# An antibody Fv against the prophage CPZ-55 integrase

The binder covered the N-terminal loop of the Enterobacterales prophage CPZ-55 integrase and the short helix following it, with a strand and a second helix bordering the site.

Target sequence: MRLTDIAVKSAKPSDKQIKLSDGKGLYLLVHPNGSKYWQAAYRFDGKQKVFSIGTYPSVSLSEARTSLLEMKSLLANGVEVDPLQQKKL

Starting Fv: VH: QVQLVQSGAEVKKPGASVKVSCKASGYTFTDFEMHWVRQAPGQGLEWMGEIDPKDGSTNYNEKFKSRVTMTRDTSTSTVYMELSSLRSEDTAVYYCARALDDKSGLLWGQGTTVTVSS VL: DIQMTQSPSSLSASVGDRVTITCRASQGIDKLLAWYQQKPGKAPKLLIYSASTLETGVPSRFSGSGSGTDFTFTISSLQPEDIATYYCQQDFYLPLTFGQGTKLEIK

Predicted starting complex, target first:
Amino acid sequence: MRLTDIAVKSAKPSDKQIKLSDGKGLYLLVHPNGSKYWQAAYRFDGKQKVFSIGTYPSVSLSEARTSLLEMKSLLANGVEVDPLQQKKL
Amino acid sequence: QVQLVQSGAEVKKPGASVKVSCKASGYTFTDFEMHWVRQAPGQGLEWMGEIDPKDGSTNYNEKFKSRVTMTRDTSTSTVYMELSSLRSEDTAVYYCARALDDKSGLLWGQGTTVTVSS
Amino acid sequence: DIQMTQSPSSLSASVGDRVTITCRASQGIDKLLAWYQQKPGKAPKLLIYSASTLETGVPSRFSGSGSGTDFTFTISSLQPEDIATYYCQQDFYLPLTFGQGTKLEIK
Repeated sequence: MRLTDIAVKSAKPSDKQIKLSDGKGLYLLVHPNGSKYWQAAYRFDGKQKVFSIGTYPSVSLSEARTSLLEMKSLLANGVEVDPLQQKKL
Repeated sequence: QVQLVQSGAEVKKPGASVKVSCKASGYTFTDFEMHWVRQAPGQGLEWMGEIDPKDGSTNYNEKFKSRVTMTRDTSTSTVYMELSSLRSEDTAVYYCARALDDKSGLLWGQGTTVTVSS
Repeated sequence: DIQMTQSPSSLSASVGDRVTITCRASQGIDKLLAWYQQKPGKAPKLLIYSASTLETGVPSRFSGSGSGTDFTFTISSLQPEDIATYYCQQDFYLPLTFGQGTKLEIK
């Protein structure tokens, strides 16, 4: 299942952080203050990690999905060192 | 006035393809996703997929994804849905339907009847 | 996929009656639910969006309520022109999914 654009736009904050999954490890984090962040959960070397993509609406749903594909491509080519940590440099 | 005007009725034989058009007017074409929904005679509504007219990206219902192709032409504000390898159970009315701004729900075209018979 | 369970599948009522149709989502969809009216040979017409807000030009006898998984559509005083099939539709997740429909007839 994937989110609709209106689900992302209309997502309301609550007293706790909310994660709305878009599938394939991509989710929208809705902070109690109303801020919305795109994050991707991934695994590297057997460990669960999270990469921050950017803030909605500056990064759209479609842009976040494109960023996810780029990140999966980098992970497929990384064998000894986590390529997503290197990209921050 | 927002309008979605679809191409006319089609009669096809099994194994053929059909391409239905949906011309949009009265709004900025690239600002809203376009959905395709079909309705077989006497049946409910079935979502086939969507296209983002800004970049042409698509999301297809798994049921149709091997046979459906959605495209758009931004110069004519037109979305197309092509369904290949037609079967008699593909006989239906096919609707384009536009996403709405800041509200749930869809704005519908008039529908295109596709009849698949030998 | 989000399953939308609509009830009843058919309904017969008299002019002036209060009519209630329910729709249940298999997962939470917040208020991202629409109600449509469809008459034979016509496209669905949006009546209610975001669970409870009337679309422009829709008579005030139509109303909707609910959030999360349980939603209700009401016609406060049934009119002869309200003969139609009614559908709910969730707009939170793809694929978009519809209730099976409620065929409304006048006694």

Numbering runs sequentially along each chain, without an antibody scheme. Binder residues are marked VH or VL, and all others belong to the target. Every structure and binding effect here came from computation, with nothing measured. Each mutant was compared with the parent sequence, the best design up to that point.

## The N-terminal loop and the start of the helix

The first mutant put tyrosine in place of VH Glu33, leucine in place of VL Asp91 and tryptophan in place of VL Tyr93. The glutamate had sat near the like-charged Asp5, the aspartate had touched Thr4 and Ile6, and the tyrosine had rested on Met1 and Leu3. For this binder, the edits were predicted to help binding, and all three entered the parent sequence.

VH Tyr33 packed against Asp5, VL Leu91 kept a backbone hydrogen bond to Thr4, and VL Trp93 covered Met1 and Leu3. VH Asp52 and VH Asp55 gained hydrogen bonds to Ser62, while VH Asp102 lost its salt bridge to Lys9. Removing acids near Asp5 and the hydrophobic Ile6 plausibly helped, though this mutant could not apportion credit.

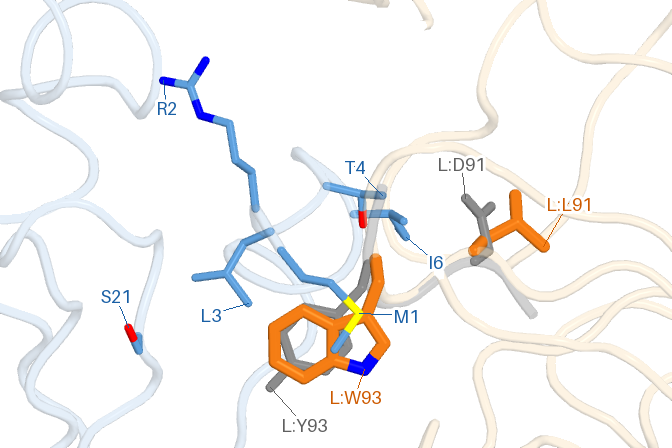
Tryptophan in place of VL Tyr93 and leucine in place of VL Asp91 near Met1, Leu3, Thr4 and Ile6, with old side chains gray, new ones orange and target residues blue. The close-ups each come from a single predicted structure, whose polar contacts are dashed; only those that persist from model to model count as bonds in the text.

Next came leucine in place of VH Tyr33, histidine in place of VL Leu32 and glutamate in place of VL Leu94. The old residues had touched, respectively, Asp5, Ile6 with Ala7, and Arg2 with Thr4. Due to these edits, the modelled interaction was undermined. VH Leu33 still met Asp5, VL His32 hydrogen-bonded to Ser10 and VL Glu94 formed a salt bridge with Arg2. These polar gains apparently did not repay the lost packing on Ile6 and Ala7 and the loss of both Ser62 bonds.

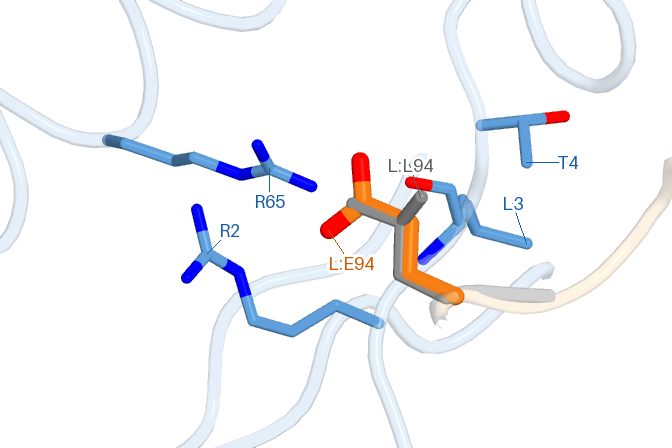
Glutamate in place of VL Leu94, with Arg2, Thr4 and Arg65.

Another mutant combined threonine in place of VH Asp31, which had grazed Lys9, tryptophan in place of VH Tyr33 on Asp5, and arginine in place of VL Leu32 on Ile6 and Ala7. Grafting these onto the parent sequence greatly loosened its predicted grip. VH Thr31 made a backbone hydrogen bond to Lys9, VH Trp33 stayed on Asp5, and VL Arg32 bonded to Ala7 and Ser10. Contact with Ile6 was lost, as was VH Asp55's bond to Ser62. A charge over this hydrophobic patch may have been costly, but no edit was isolated.

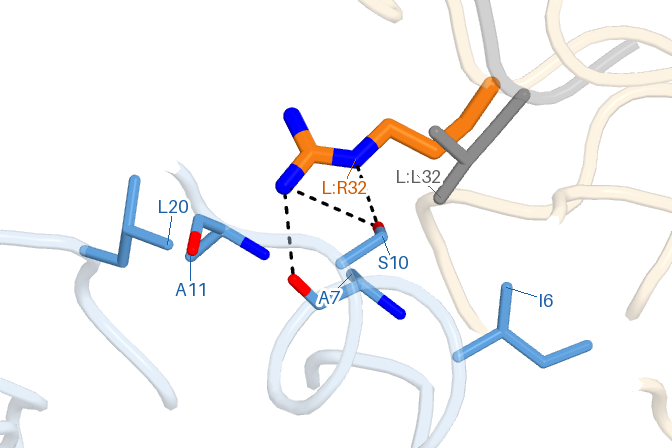
Arginine in place of VL Leu32, with Ile6, Ala7 and Ser10.

Aspartate then returned in place of VL Leu91, whose backbone had bonded to Thr4. This variant was expected to lose affinity. It kept that bond and packed on Ile6, but VH Asp52 let go of Ser62. Partly burying a carboxylate against isoleucine probably carried a desolvation cost, favoring the leucine.

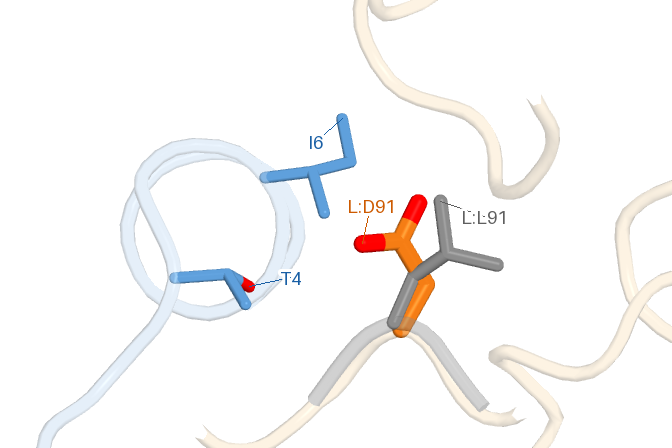
Aspartate in place of VL Leu91, with Thr4 and Ile6.

Serine was tried in place of VL Leu94, which had packed on Arg2 and Thr4. The edit was computed to be binding-neutral and was not kept. The packing disappeared, but the main-chain hydrogen bond with Arg2 survived and VL Gln27 picked up Met1. The backbone seemed to matter more here than the leucine side chain.

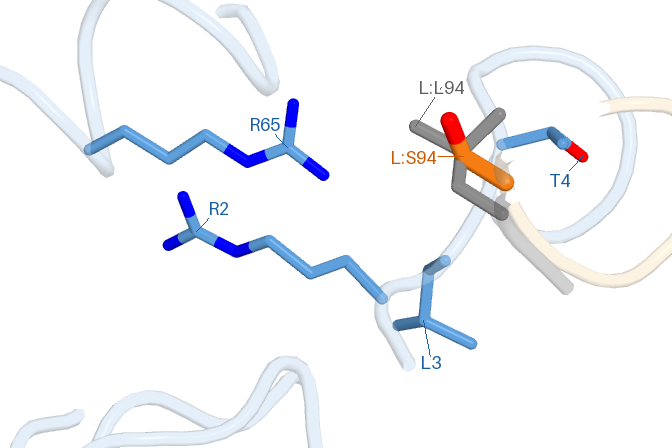
Serine in place of VL Leu94, with Arg2 and Thr4.

The following mutant had glutamate in place of both VH Tyr33 and VH Lys103, plus tyrosine in place of VL Trp93. These had lain on Asp5, just beside Ile6, and on Met1 and Leu3, respectively. The predicted interaction was severely undermined. No reliable bound arrangement emerged, so contacts could not be read. Added negative charge near Asp5 was one possible cause.

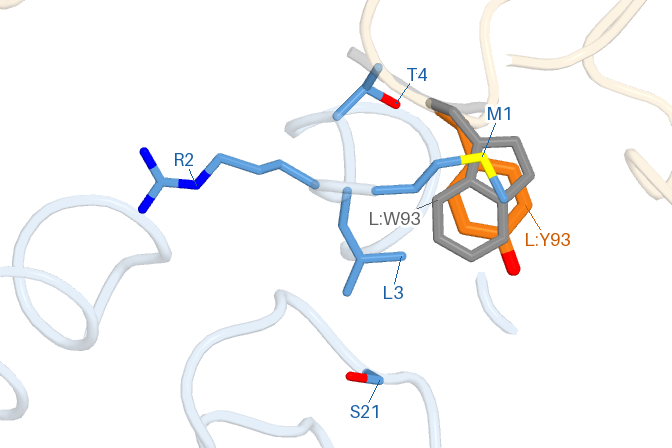
Tyrosine in place of VL Trp93, with Met1 and Leu3.

## The helix face and the Ser62 edge

Leucine went in place of VH Asp102, which had only brushed Ile6 and Ser10. Grafting it onto the parent sequence left the modelled grip about unchanged. The leucine packed against Lys9, suggesting that this position did not depend on its charge.

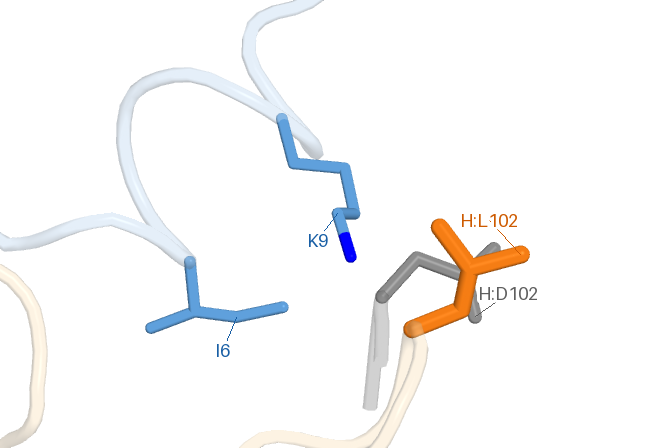
Leucine in place of VH Asp102, with Ile6 and Lys9.

Glutamate was put in place of VH Asp52, a hydrogen-bond partner of Ser62. The variant was predicted to gain affinity and became the parent sequence. VH Glu52 made the same bond, so the contacts did not explain the gain. Its extra methylene may have eased the reach in this particular background.

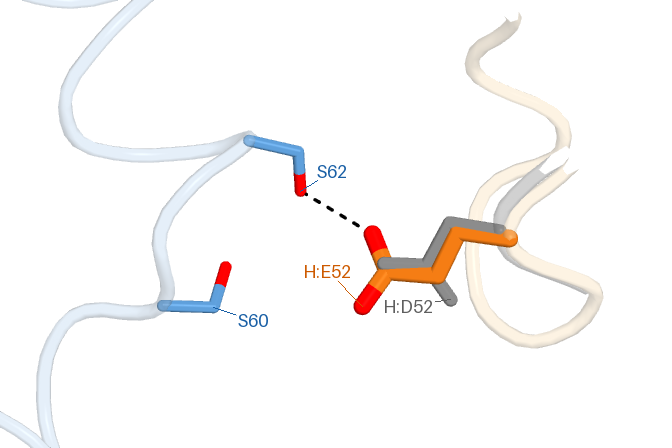
Glutamate in place of VH Asp52, with Ser60 and Ser62.

Methionine was tested in place of VL Phe92, which had packed on Leu3 and Ala7 and bonded to Thr4 through its backbone. For this binder, the edit was binding-neutral in the model. The ring's packing was lost, but the Thr4 bonds held and VL Leu91 reached Ile6, perhaps compensating.

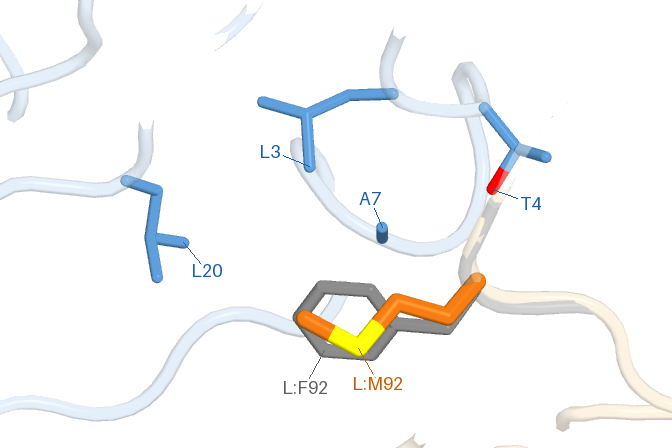
Methionine in place of VL Phe92, with Leu3, Thr4 and Ala7.

Glycine then stood in place of VH Phe32, which had no consistent contact with the target. Due to this edit, the predicted interaction was reinforced, and the glycine was carried forward. It lightly touched Asp5 and Lys9, while VH Asp102 settled against Ser10 and VH Asp101 lost its salt bridge to Lys9. Removing the ring may have let the VH loops fit the helix better, though the contacts gave only weak support.

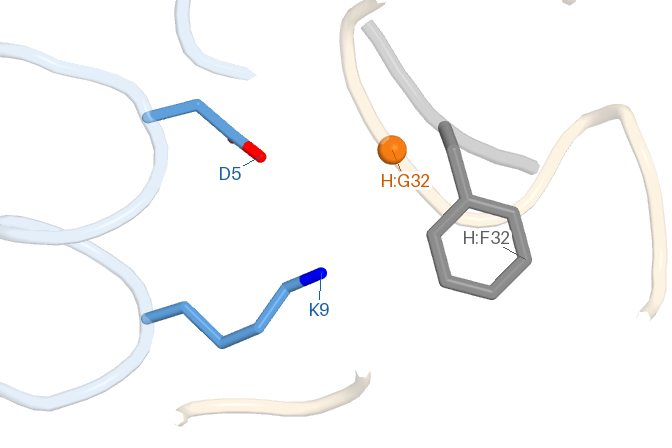
Glycine in place of VH Phe32, with Asp5 and Lys9.

Phenylalanine was placed at VH Lys103, which had skimmed Ile6. This graft sharply loosened the computed grip. The ring also hardly met Ile6, and VH Asp102 left Ser10, too little to explain so large a loss. The lysine may have supported the shape or charge balance of its acidic loop.

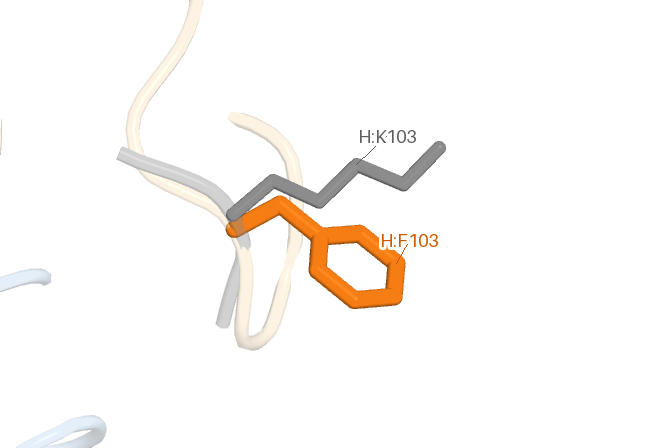
Phenylalanine in place of VH Lys103, with no target residue near enough to be drawn.

Aspartate was tried in place of VH Ser57, at the fringe of Ser62. The variant was expected to keep the affinity of the parent sequence. It packed on Ser62 without adding a hydrogen bond, and the closer contact apparently contributed little.

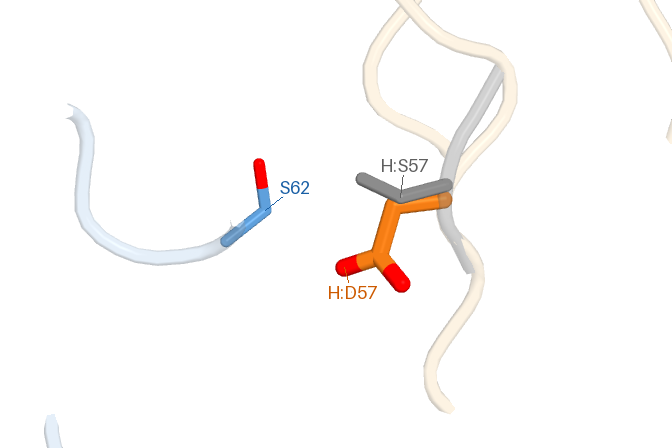
Aspartate in place of VH Ser57, with Ser62.

## The rim and the CDR3 loops

One mutant carried threonine in place of both VH Ser57, beside Ser62, and VL Ser52, which had no steady partner. It also had tyrosine in place of VL Trp93 on Met1 and Leu3. Together the edits were predicted to be binding-neutral. VH Thr57 packed on Ser62, VL Thr52 stayed clear, and VL Tyr93 kept both of the tryptophan's partners, suggesting that either aromatic could serve.

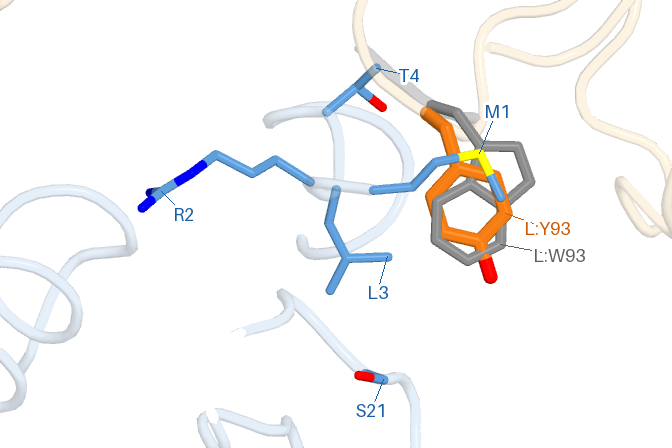
Tyrosine in place of VL Trp93, with Met1 and Leu3.

Serine in place of VL Leu94, now packing on Thr4, was revisited in the updated parent sequence. The modelled interaction was undisturbed. The packing went and the Arg2 backbone bond stayed. VH Asp31 gained a salt bridge to Lys9, VH Tyr33 a backbone bond to Asp5 and VH Asn59 contact with Arg2, without evident net benefit.

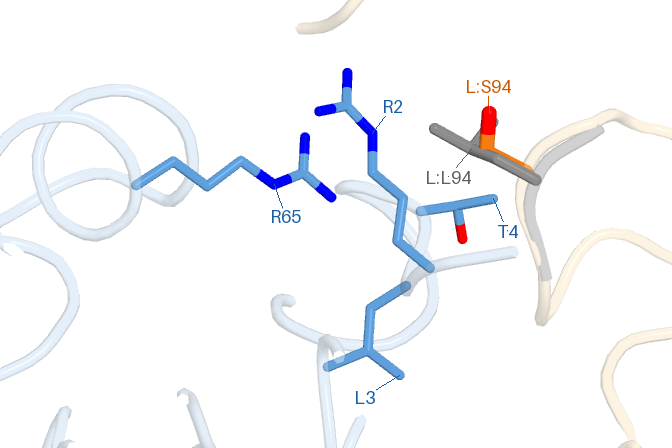
Serine in place of VL Leu94, with Arg2 and Thr4.

Leucine in place of VH Ala99, on Ile6, was combined with phenylalanine in place of VL Leu33, which lacked a regular contact, and tyrosine in place of VL Trp93, on Met1 and Leu3. Grafting the three left the predicted grip much as it was. Each position kept its previous contacts or lack of them. VH Asp102 exchanged Ser10 for a Lys9 salt bridge, and VL Phe92 reached Leu20. The site seemed to tolerate these hydrophobic swaps without rewarding them.

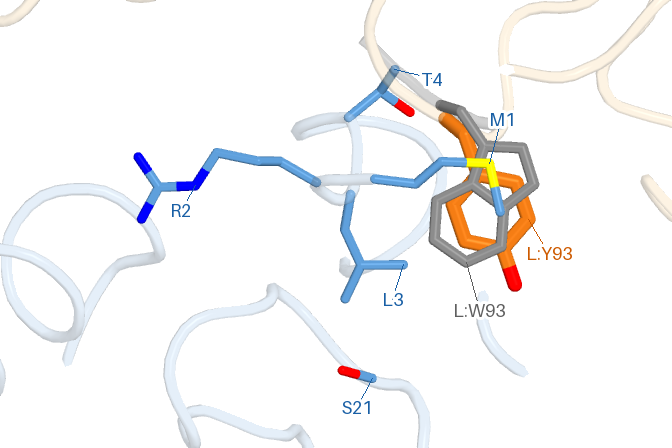
Tyrosine in place of VL Trp93, with Met1 and Leu3.

Methionine was again put in place of VL Phe92, which still touched Leu3, Thr4 and Ala7. The variant was computed to retain the parent's affinity. Packing on Leu3 and Ala7 vanished with no gain elsewhere, pointing to the preserved Thr4 backbone bonds as this position's main contribution.

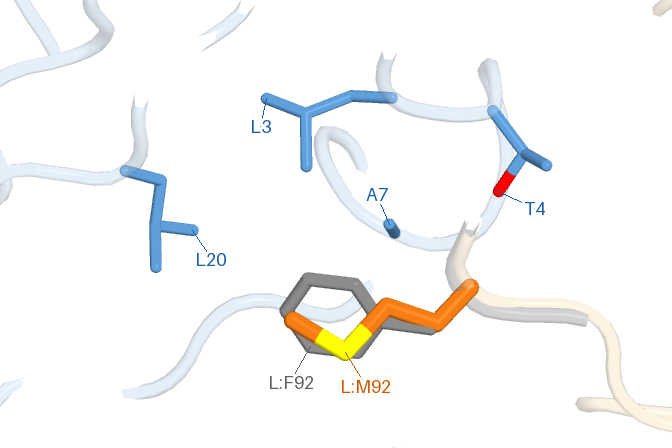
Methionine in place of VL Phe92, with Leu3, Thr4 and Ala7.

Aspartate was restored in place of VH Glu52, the partner of Ser62. For this binder, the edit was predicted to be binding-neutral, and the glutamate stayed. The hydrogen bond persisted. With VH Gly32 present, either acid apparently sufficed, so glutamate's earlier advantage may have depended on context.

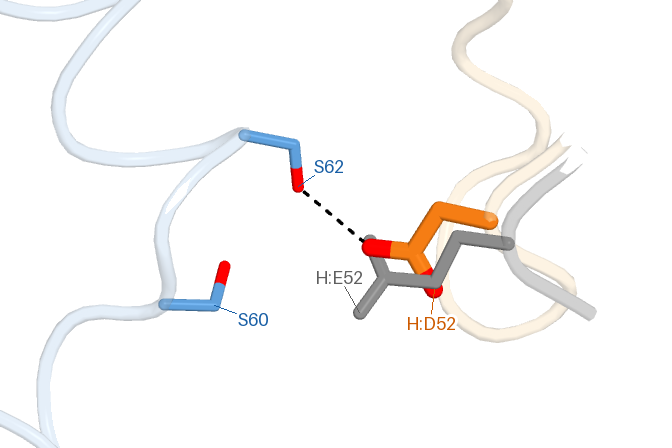
Aspartate in place of VH Glu52, with Ser60 and Ser62.

Isoleucine in place of VH Ala99 came with arginine in place of VH Ser104 and phenylalanine in place of VL Leu94. The alanine had packed on Ile6, the serine had grazed Ile6 and Ser10, and the leucine had met Arg2 and Thr4. Due to these edits, the modelled interaction was heavily undermined.

Both new VH residues packed on Ile6, VH Arg104 bonded to Ser10 and VL Phe94 added Leu3. However, both Ser62 bonds and VH Asp102's contact with Ser10 disappeared. The combined bulk may have shifted the Fv, although no single edit could be blamed.

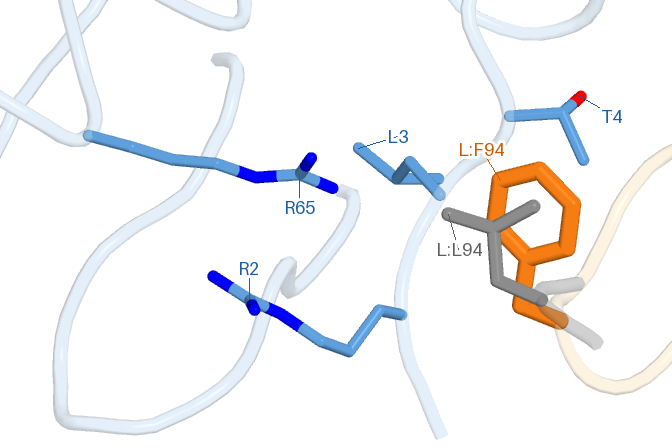
Phenylalanine in place of VL Leu94, with Arg2, Leu3 and Thr4.

## What the target wants from a binder

The best design carried VH Gly32, VH Tyr33, VH Glu52, VL Leu91 and VL Trp93. It was predicted to bind far better than the start, with a confidently modelled interface.

Final Fv: VH: QVQLVQSGAEVKKPGASVKVSCKASGYTFTDGYMHWVRQAPGQGLEWMGEIEPKDGSTNYNEKFKSRVTMTRDTSTSTVYMELSSLRSEDTAVYYCARALDDKSGLLWGQGTTVTVSS VL: DIQMTQSPSSLSASVGDRVTITCRASQGIDKLLAWYQQKPGKAPKLLIYSASTLETGVPSRFSGSGSGTDFTFTISSLQPEDIATYYCQQLFWLPLTFGQGTKLEIK

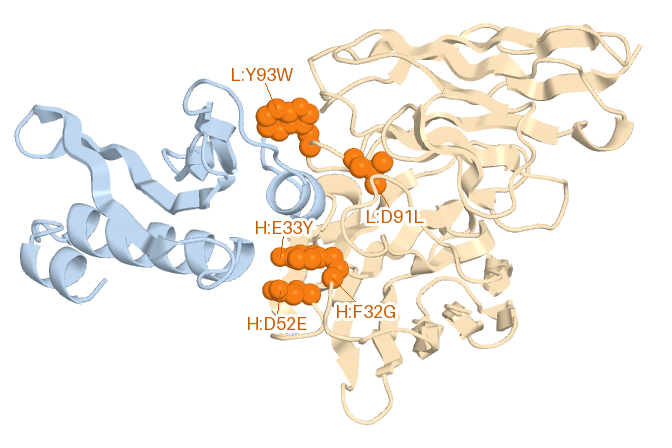
The whole final complex, with the target pale blue, the binder pale orange and side chains that differ from the start as orange spheres.

The predictions favored backbone hydrogen bonds from VL positions 91, 92 and 94 to Thr4 and Arg2, with some side-chain freedom at the latter two. Around this core, they favored an aromatic at VL 93 over Met1 and Leu3, and nonpolar residues near Ile6 and Ala7 at VL 32, VL 91 and VH 99. On the VH side, they favored tyrosine at 33 against Asp5, glycine at 32, and acids at 52 and 55 to accept hydrogen bonds from Ser62.

They argued against aspartate at VL 91 and against replacing VH Lys103. With evidence only from combined edits, they also disfavored an acid at VH 33, polar residues at VL 32 and several bulky additions at once. Extra salt bridges and Ser10 bonds brought no dependable predicted gain, whereas every mutant seen to lose a Ser62 bond fared worse.